# Shaping a minibinder against a YpoC-like protein

A tyrosine stood at the start of a helix in the target, a YpoC-like domain-containing protein from Jeotgalibacillus, with a phenylalanine right beside it. A 72-residue minibinder was modelled against this aromatic patch. Every structure and binding outcome here came from computation, not from experiment.

Target sequence: MNNKIELQNRYKNELFFSGDEIELALPLKEGGLFQPYFQPEFQWSQTDQRPPWEEINYWLPLLKEEWELINDRLTSNFDKNNPAVKQDMVKGFSIFFMMLFWSNGKPVDVNSWKESSLPFKTTCLNLIERLEFALNNADSYFARIQLNELVLEIHKKSAKKLALQSVQKKSPKE

Starting binder: SNLSDDEIRRILEAAAEVLAPEYPDQHEFEMAMHELMQNYPMSLAFTVRLMARLIEIWKAADAARRARGGGR

This is the structural model for those sequences.
Amino acid sequence: MNNKIELQNRYKNELFFSGDEIELALPLKEGGLFQPYFQPEFQWSQTDQRPPWEEINYWLPLLKEEWELINDRLTSNFDKNNPAVKQDMVKGFSIFFMMLFWSNGKPVDVNSWKESSLPFKTTCLNLIERLEFALNNADSYFARIQLNELVLEIHKKSAKKLALQSVQKKSPKE
Amino acid sequence: SNLSDDEIRRILEAAAEVLAPEYPDQHEFEMAMHELMQNYPMSLAFTVRLMARLIEIWKAADAARRARGGGR
Repeated sequence: MNNKIELQNRYKNELFFSGDEIELALPLKEGGLFQPYFQPEFQWSQTDQRPPWEEINYWLPLLKEEWELINDRLTSNFDKNNPAVKQDMVKGFSIFFMMLFWSNGKPVDVNSWKESSLPFKTTCLNLIERLEFALNNADSYFARIQLNELVLEIHKKSAKKLALQSVQKKSPKE
Repeated sequence: SNLSDDEIRRILEAAAEVLAPEYPDQHEFEMAMHELMQNYPMSLAFTVRLMARLIEIWKAADAARRARGGGR
């Protein structure tokens, strides 16, 4: 069963979506990430599930594992004439946006991400310059280097924050 | 070394002008330039800005090569 829905403004970025509508192939595949891009947010909006940023303990390791698979493909088979390289870079960008925004308790905003990310406490060094470069040069060797480093940085900071929260819950002062 | 960011930029841009015609593959050019950058102390922000500029130099050389009909 397919539903056409109007694409929310925060998703309007031609790297990920074309046009003002998206057709969803319902039911969405459990645990899927990319059909459509930002799939867990569409799952949340179509059901009574909790929003993905309230389940970051669940999503963070799954996103990291998927990035590792994608990055291994990119590293082993980098060929600019292979259209799968561009597709894998776009998947990688979507993973980074999910990690970044969900780590800060926010839904993804790929339309106005520079402004939306300004107040983020869990972020990357020189985020705007590095991510803007990578997005504008998605088929570039150096864009892949920057994307991988950005993913590793946000994963490390988010995992550290979650671990500290876990320690605080286990050892309340008496 | 006490090279300023402007001095590093000039050195690497000059290297890119010489090397870009020899690299018909942009990814190989970027790898070569990234390797050269390892010889200089550079902040992350400066590295990203400089690489963007070096890619522009490569694209100009690639366009010139294609205009001569010896291209790809």

Below, residues numbered up to 72 belong to the binder, and higher numbers to the target. At the start, the binder's second helix lay against the target around S140, Y141 and F142, and its third helix reached across L125, E129, R130 and F133. Each variant was made from, and compared with, the best design so far.

## 1. E30->Q

The predicted binding outcome for E30->Q was a large loss. In helix 2, E30 had hydrogen-bonded to the target's S140 and to the backbone of Y141 and F142. Glutamine kept the backbone bonds but lost S140, while H34 gained a hydrogen bond to Y141. The first turn of a helix exposes backbone NH groups that suit a negative charge, so a neutral amide was probably a poorer partner. E30 stayed.

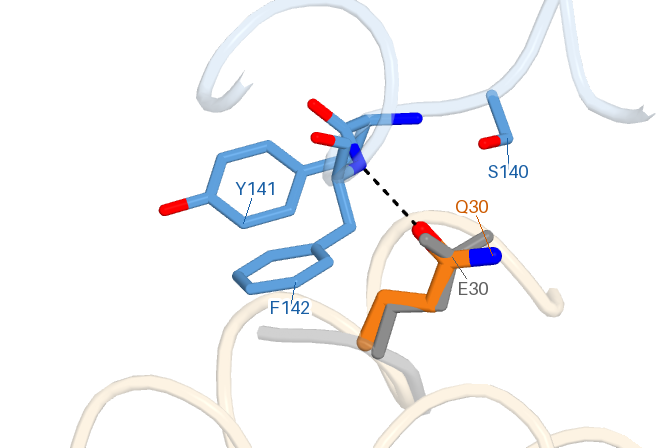
E30->Q beside the target's S140, Y141 and F142, with the old side chain gray, the new one orange and target residues blue. Dashes in these pictures mark polar contacts in a single prediction; the text goes by what most predictions agree on, which may be fewer bonds.

## 2. E30->N and M31->W

As far as binding the target went, E30->N with M31->W was predicted to be strongly detrimental. The variant could not be placed reliably, so its contacts were unknown. Asparagine is shorter than glutamate and uncharged, and tryptophan is much bulkier than the methionine that had rested on Y141. Either could have upset the fit, and neither was kept.

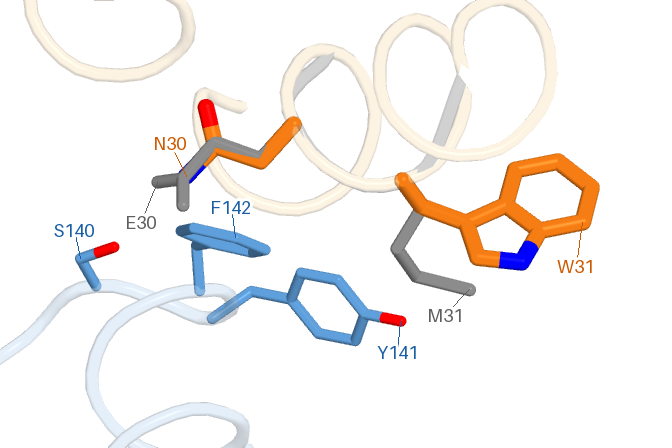
E30->N and M31->W near the target's S140, Y141 and F142, with the variant laid onto the earlier design's pose.

## 3. R49->A and R72->K

Modelling R49->A with R72->K gave essentially unaltered binding. Alanine removed the salt bridge from R49, in helix 3, to the target's E129, while loop position 72 stayed clear of the target with either residue. The bridge apparently added little, as is common when charges pair near water. Both arginines remained.

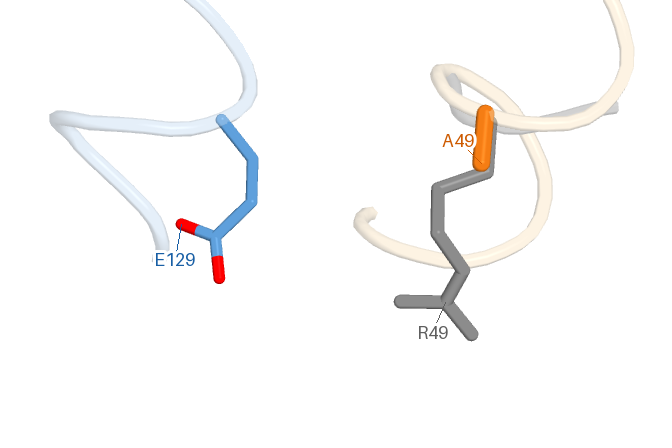
R49->A beside the target's E129.

## 4. M31->E

In the prediction, M31->E seemed to hurt binding. Glutamate still lay against Y141, as methionine had, so the contact survived but its chemistry changed. A greasy side chain probably suited the ring better than a carboxylate, which is costly to shield from water. M31 was retained.

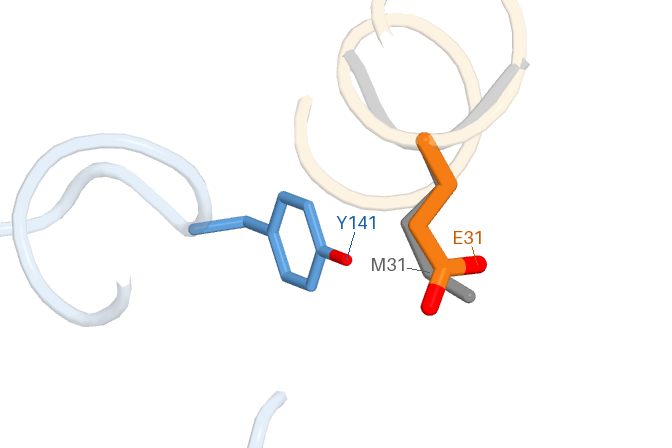
M31->E against the target's Y141.

## 5. E30->F, M31->V and L44->Q

Together, E30->F, M31->V and L44->Q brought a large predicted loss, and no dependable bound arrangement emerged. Phenylalanine could not supply the side-chain hydrogen bonds of E30, valine had less reach toward Y141, and glutamine put a polar group where L44 had met L125 and R130. The blame could not be divided, and all three were dropped.

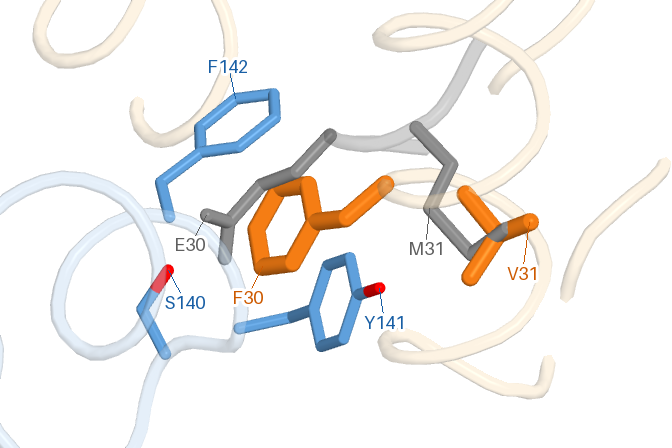
E30->F and M31->V near the target's S140, Y141 and F142.

## 6. E30->Q and M51->Q

For binding, E30->Q with M51->Q was computed to be detrimental. Q30 again held the target backbone but not S140. In helix 3, M51 had touched F142; Q51 also reached F133 and hydrogen-bonded to Q146, while H34 shifted from F142 to I145. The loss was milder than with E30->Q alone, hinting that Q51 partly compensated, but the pair was not kept.

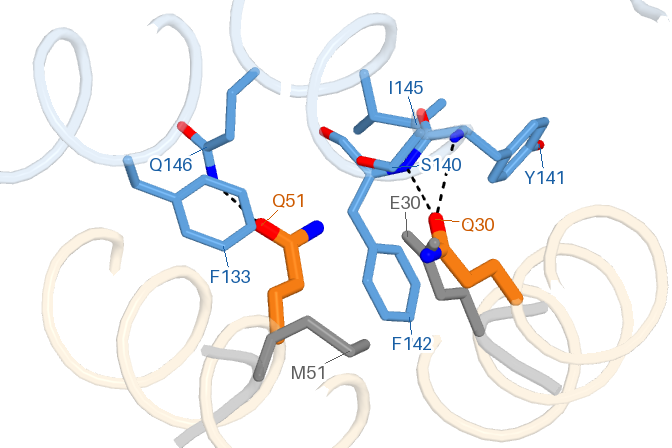
E30->Q and M51->Q among the target's F133, S140, Y141, F142, I145 and Q146.

## 7. H27->Q and L54->F

The models of H27->Q with L54->F showed improved binding. In helix 2, H27 had touched F78, K80, S140 and Y141 and hydrogen-bonded to the D139 backbone; glutamine kept only F78 and Y141. In helix 3, F54 reached F142, which leucine had not steadily done. E30 also settled against F142 as H34 left it, and M51 gained F133.

Closer packing around the target's phenylalanines was a plausible cause, though neither replacement was tested alone. E30 lost its hydrogen bond to S140 here, suggesting that this bond was dispensable. The variant became the best design so far.

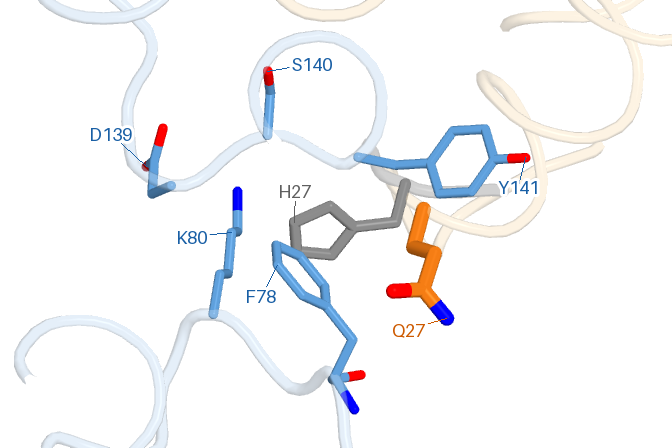
H27->Q near the target's F78, K80, D139, S140 and Y141.

## 8. M31->E, L44->P and F54->L

The combination of M31->E, L44->P and F54->L seemed, by computation, to hurt binding badly. E31 stayed against Y141, P44 touched L125 and N126 instead of L125 and R130, and L54 fell away from F142. E30 regained its bond to S140 without rescuing the result. M31->E had already been unfavorable alone, and losing the ring at 54 may have added to the cost. The proline's share was unclear, and the set was discarded.

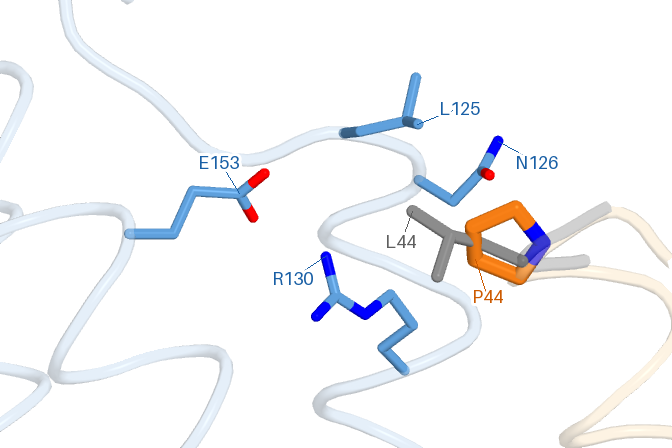
L44->P near the target's L125, N126, R130 and E153.

## 9. E22->Q, L44->P and I55->L

Against the best design so far, E22->Q, L44->P and I55->L yielded a predicted gain. Position 22, in helix 1, remained off the interface. P44 lay against R130, where leucine had also touched L125. L55 met the same F133, N137 and F142 as isoleucine had, and M51 gained I145.

Proline can suit the beginning of a helix, and leucine's different branching may have fitted the aromatic surface better. Neither effect was isolated, and all three replacements were carried forward.

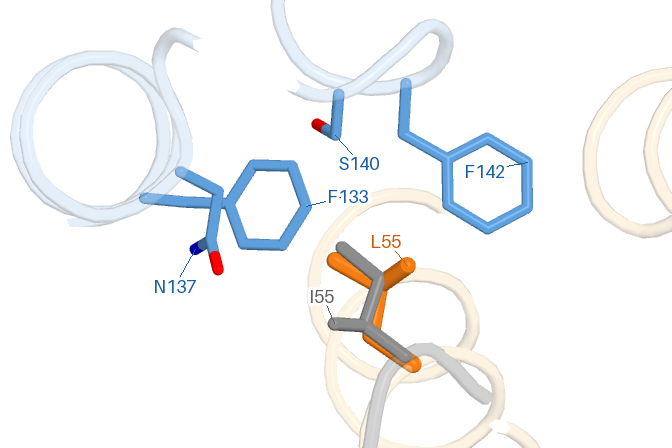
I55->L beside the target's F133, N137, S140 and F142.

## 10. E17->Q

As for binding, E17->Q was predicted to be neutral. Neither side chain at this helix 1 position engaged the target, so removing the charge had little to disturb. E17 was left in place.

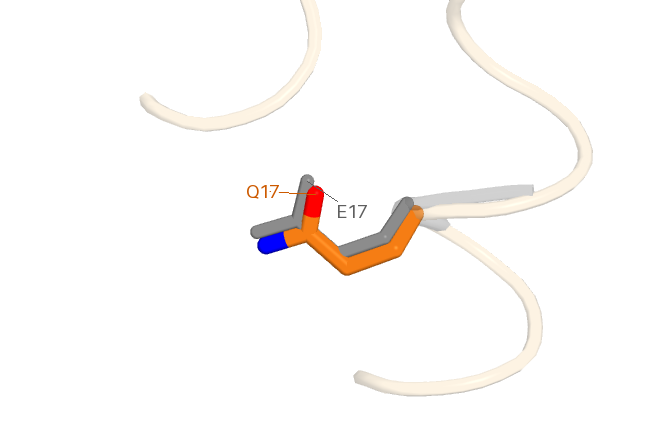
E17->Q, with no target residue close enough to be drawn.

## 11. P44->Q and L55->I

Modelling P44->Q with L55->I indicated severely impaired binding. Proline had rested on R130, whereas glutamine only grazed L125, R130 and E153. I55 kept leucine's partners, F133, N137 and F142, and Q27 lost F78. Looser contact at 44 or a poorer shape at 55 could have been responsible, although earlier designs had accommodated isoleucine. P44 and L55 stayed.

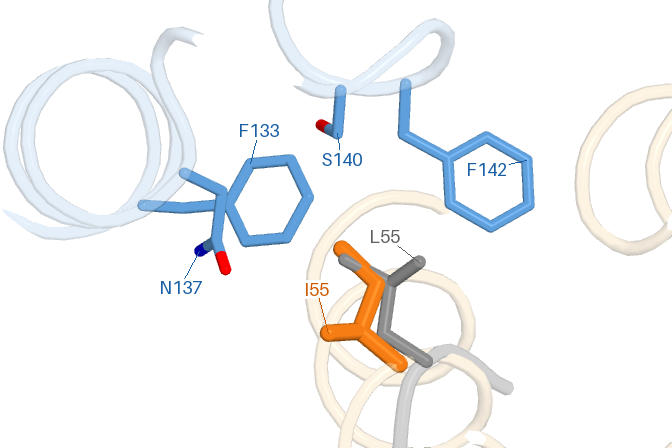
L55->I beside the target's F133, N137, S140 and F142.

## 12. Q26->M and A45->D

Q26->M with A45->D appeared in the models to hurt binding greatly. In helix 2, Q26 had only brushed K80 and S140, and methionine sat more firmly on S140. In helix 3, aspartate touched N126 just as alanine had. These contacts did not explain the loss, though a new negative charge near the target's E129 might have been unwelcome. Both were rejected.

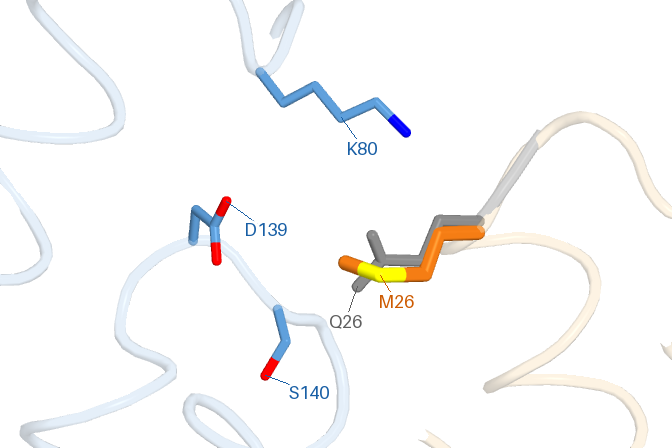
Q26->M near the target's K80, D139 and S140.

## 13. G70->E

The computed binding outcome for G70->E was a wash. This position lay in the binder's C-terminal tail, where neither glycine nor glutamate made lasting contact with the target. The glycine remained.

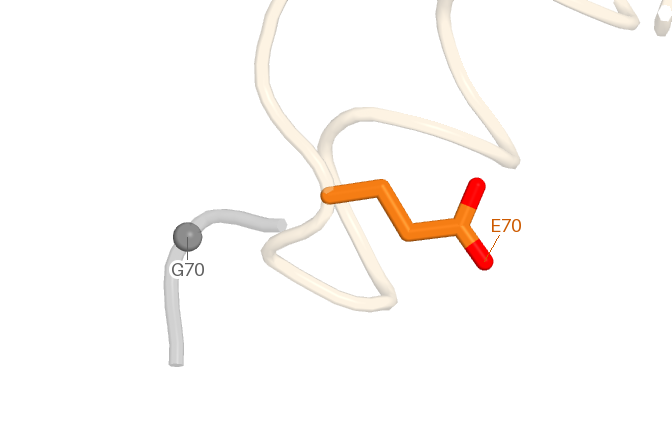
G70->E, with the old binder laid onto the new pose and no target residue close enough to be drawn.

## 14. H34->Y

For binding the target, H34->Y came out as neutral in the prediction. Histidine and tyrosine both lay against Y141 and I145 from helix 2, suggesting that either flat ring could cover this spot. With no advantage to the change, H34 stayed.

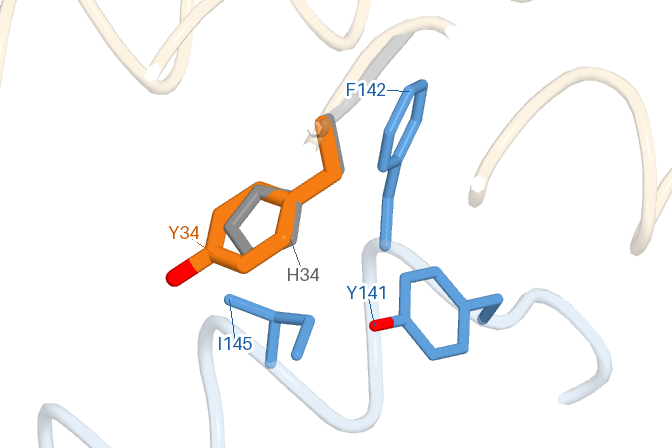
H34->Y beside the target's Y141, F142 and I145.

## 15. H34->M and L55->M

The models of H34->M with L55->M pointed to greatly impaired binding. M34 kept Y141 but traded I145 for F142, M55 retained F133, N137 and F142, and E30 lost touch with S140. Flexible methionines may have filled these spaces less well than a ring and a branched side chain, but their effects could not be separated. Neither was adopted.

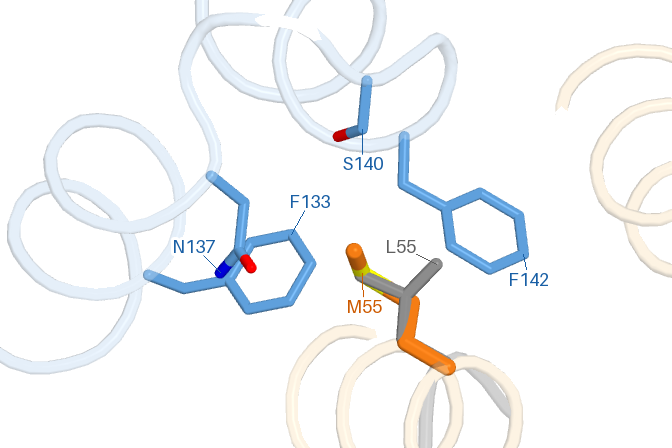
L55->M beside the target's F133, N137, S140 and F142.

## 16. A32->R

A32->R seemed to help predicted binding. Although it sat in helix 2 next to M31, neither alanine nor arginine consistently touched the target, so contacts offered no explanation. An effect on the binder's own fold or overall charge was possible. This variant became the best design so far.

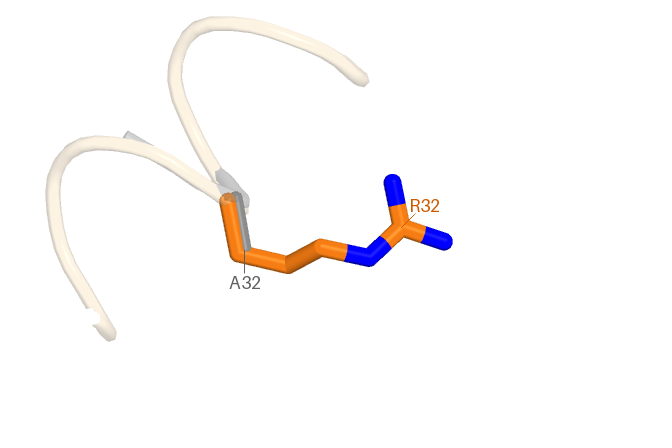
A32->R, with no target residue close enough to be drawn.

## 17. Q27->H

The predicted outcome for Q27->H was little change in binding. Q27 had by now only skimmed F78, K80, Y141 and R144, and histidine made fuller contact with F78 and Y141 to no evident benefit. This hinted that the gain in variant 7 had owed more to F54, although the surrounding design had since changed. Q27 was kept.

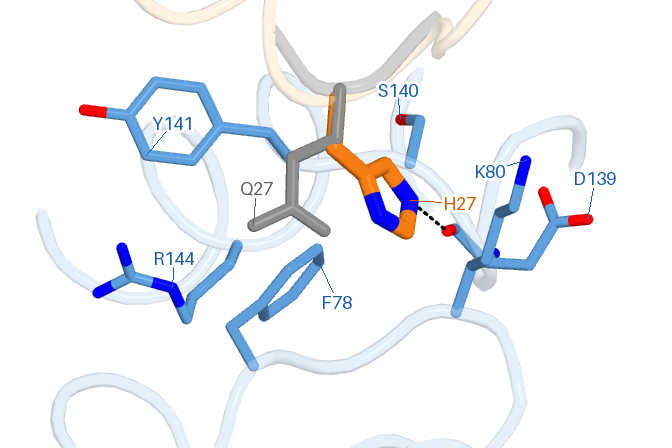
Q27->H near the target's F78, K80, D139, S140, Y141 and R144.

## What the predictions favored

The best design overall was variant 16, which carried E22->Q, H27->Q, A32->R, L44->P, L54->F and I55->L. Its predicted binding was far better than the starting design's, and its interface was modelled with confidence.

Final binder: SNLSDDEIRRILEAAAEVLAPQYPDQQEFEMRMHELMQNYPMSPAFTVRLMARFLEIWKAADAARRARGGGR

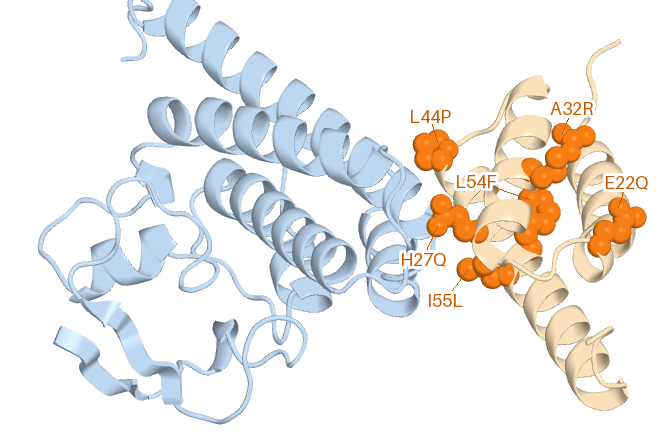
The final complex, with the target pale blue, the binder pale orange and the side chains that differ from the start as orange spheres.

On helix 2, the predictions favored glutamate at 30, hydrogen-bonding to the target's backbone at Y141 and F142; every variant that replaced it fared worse. They also favored methionine at 31 against Y141, and accepted either histidine or tyrosine at 34 over Y141 and I145.

On helix 3, they favored a largely hydrophobic face, with V48, M51, A52 and L55 around the target's F133, and M51, F54 and L55 against F142. P44 and A45 covered the edge at L125, N126 and R130. Support for P44, F54 and L55 came only from combined replacements, and V48 and A52 were never varied. The salt bridge from R49 to E129 and the choice of glutamine or histidine at 27 appeared to matter little, while R32 helped for reasons unknown.

The clearest things to avoid, by these predictions, were removing the carboxylate at 30 and adding one at 31. Glutamine at 44, methionines at 34 and 55, and M26 with D45 were also suspect, though each appeared only alongside other changes.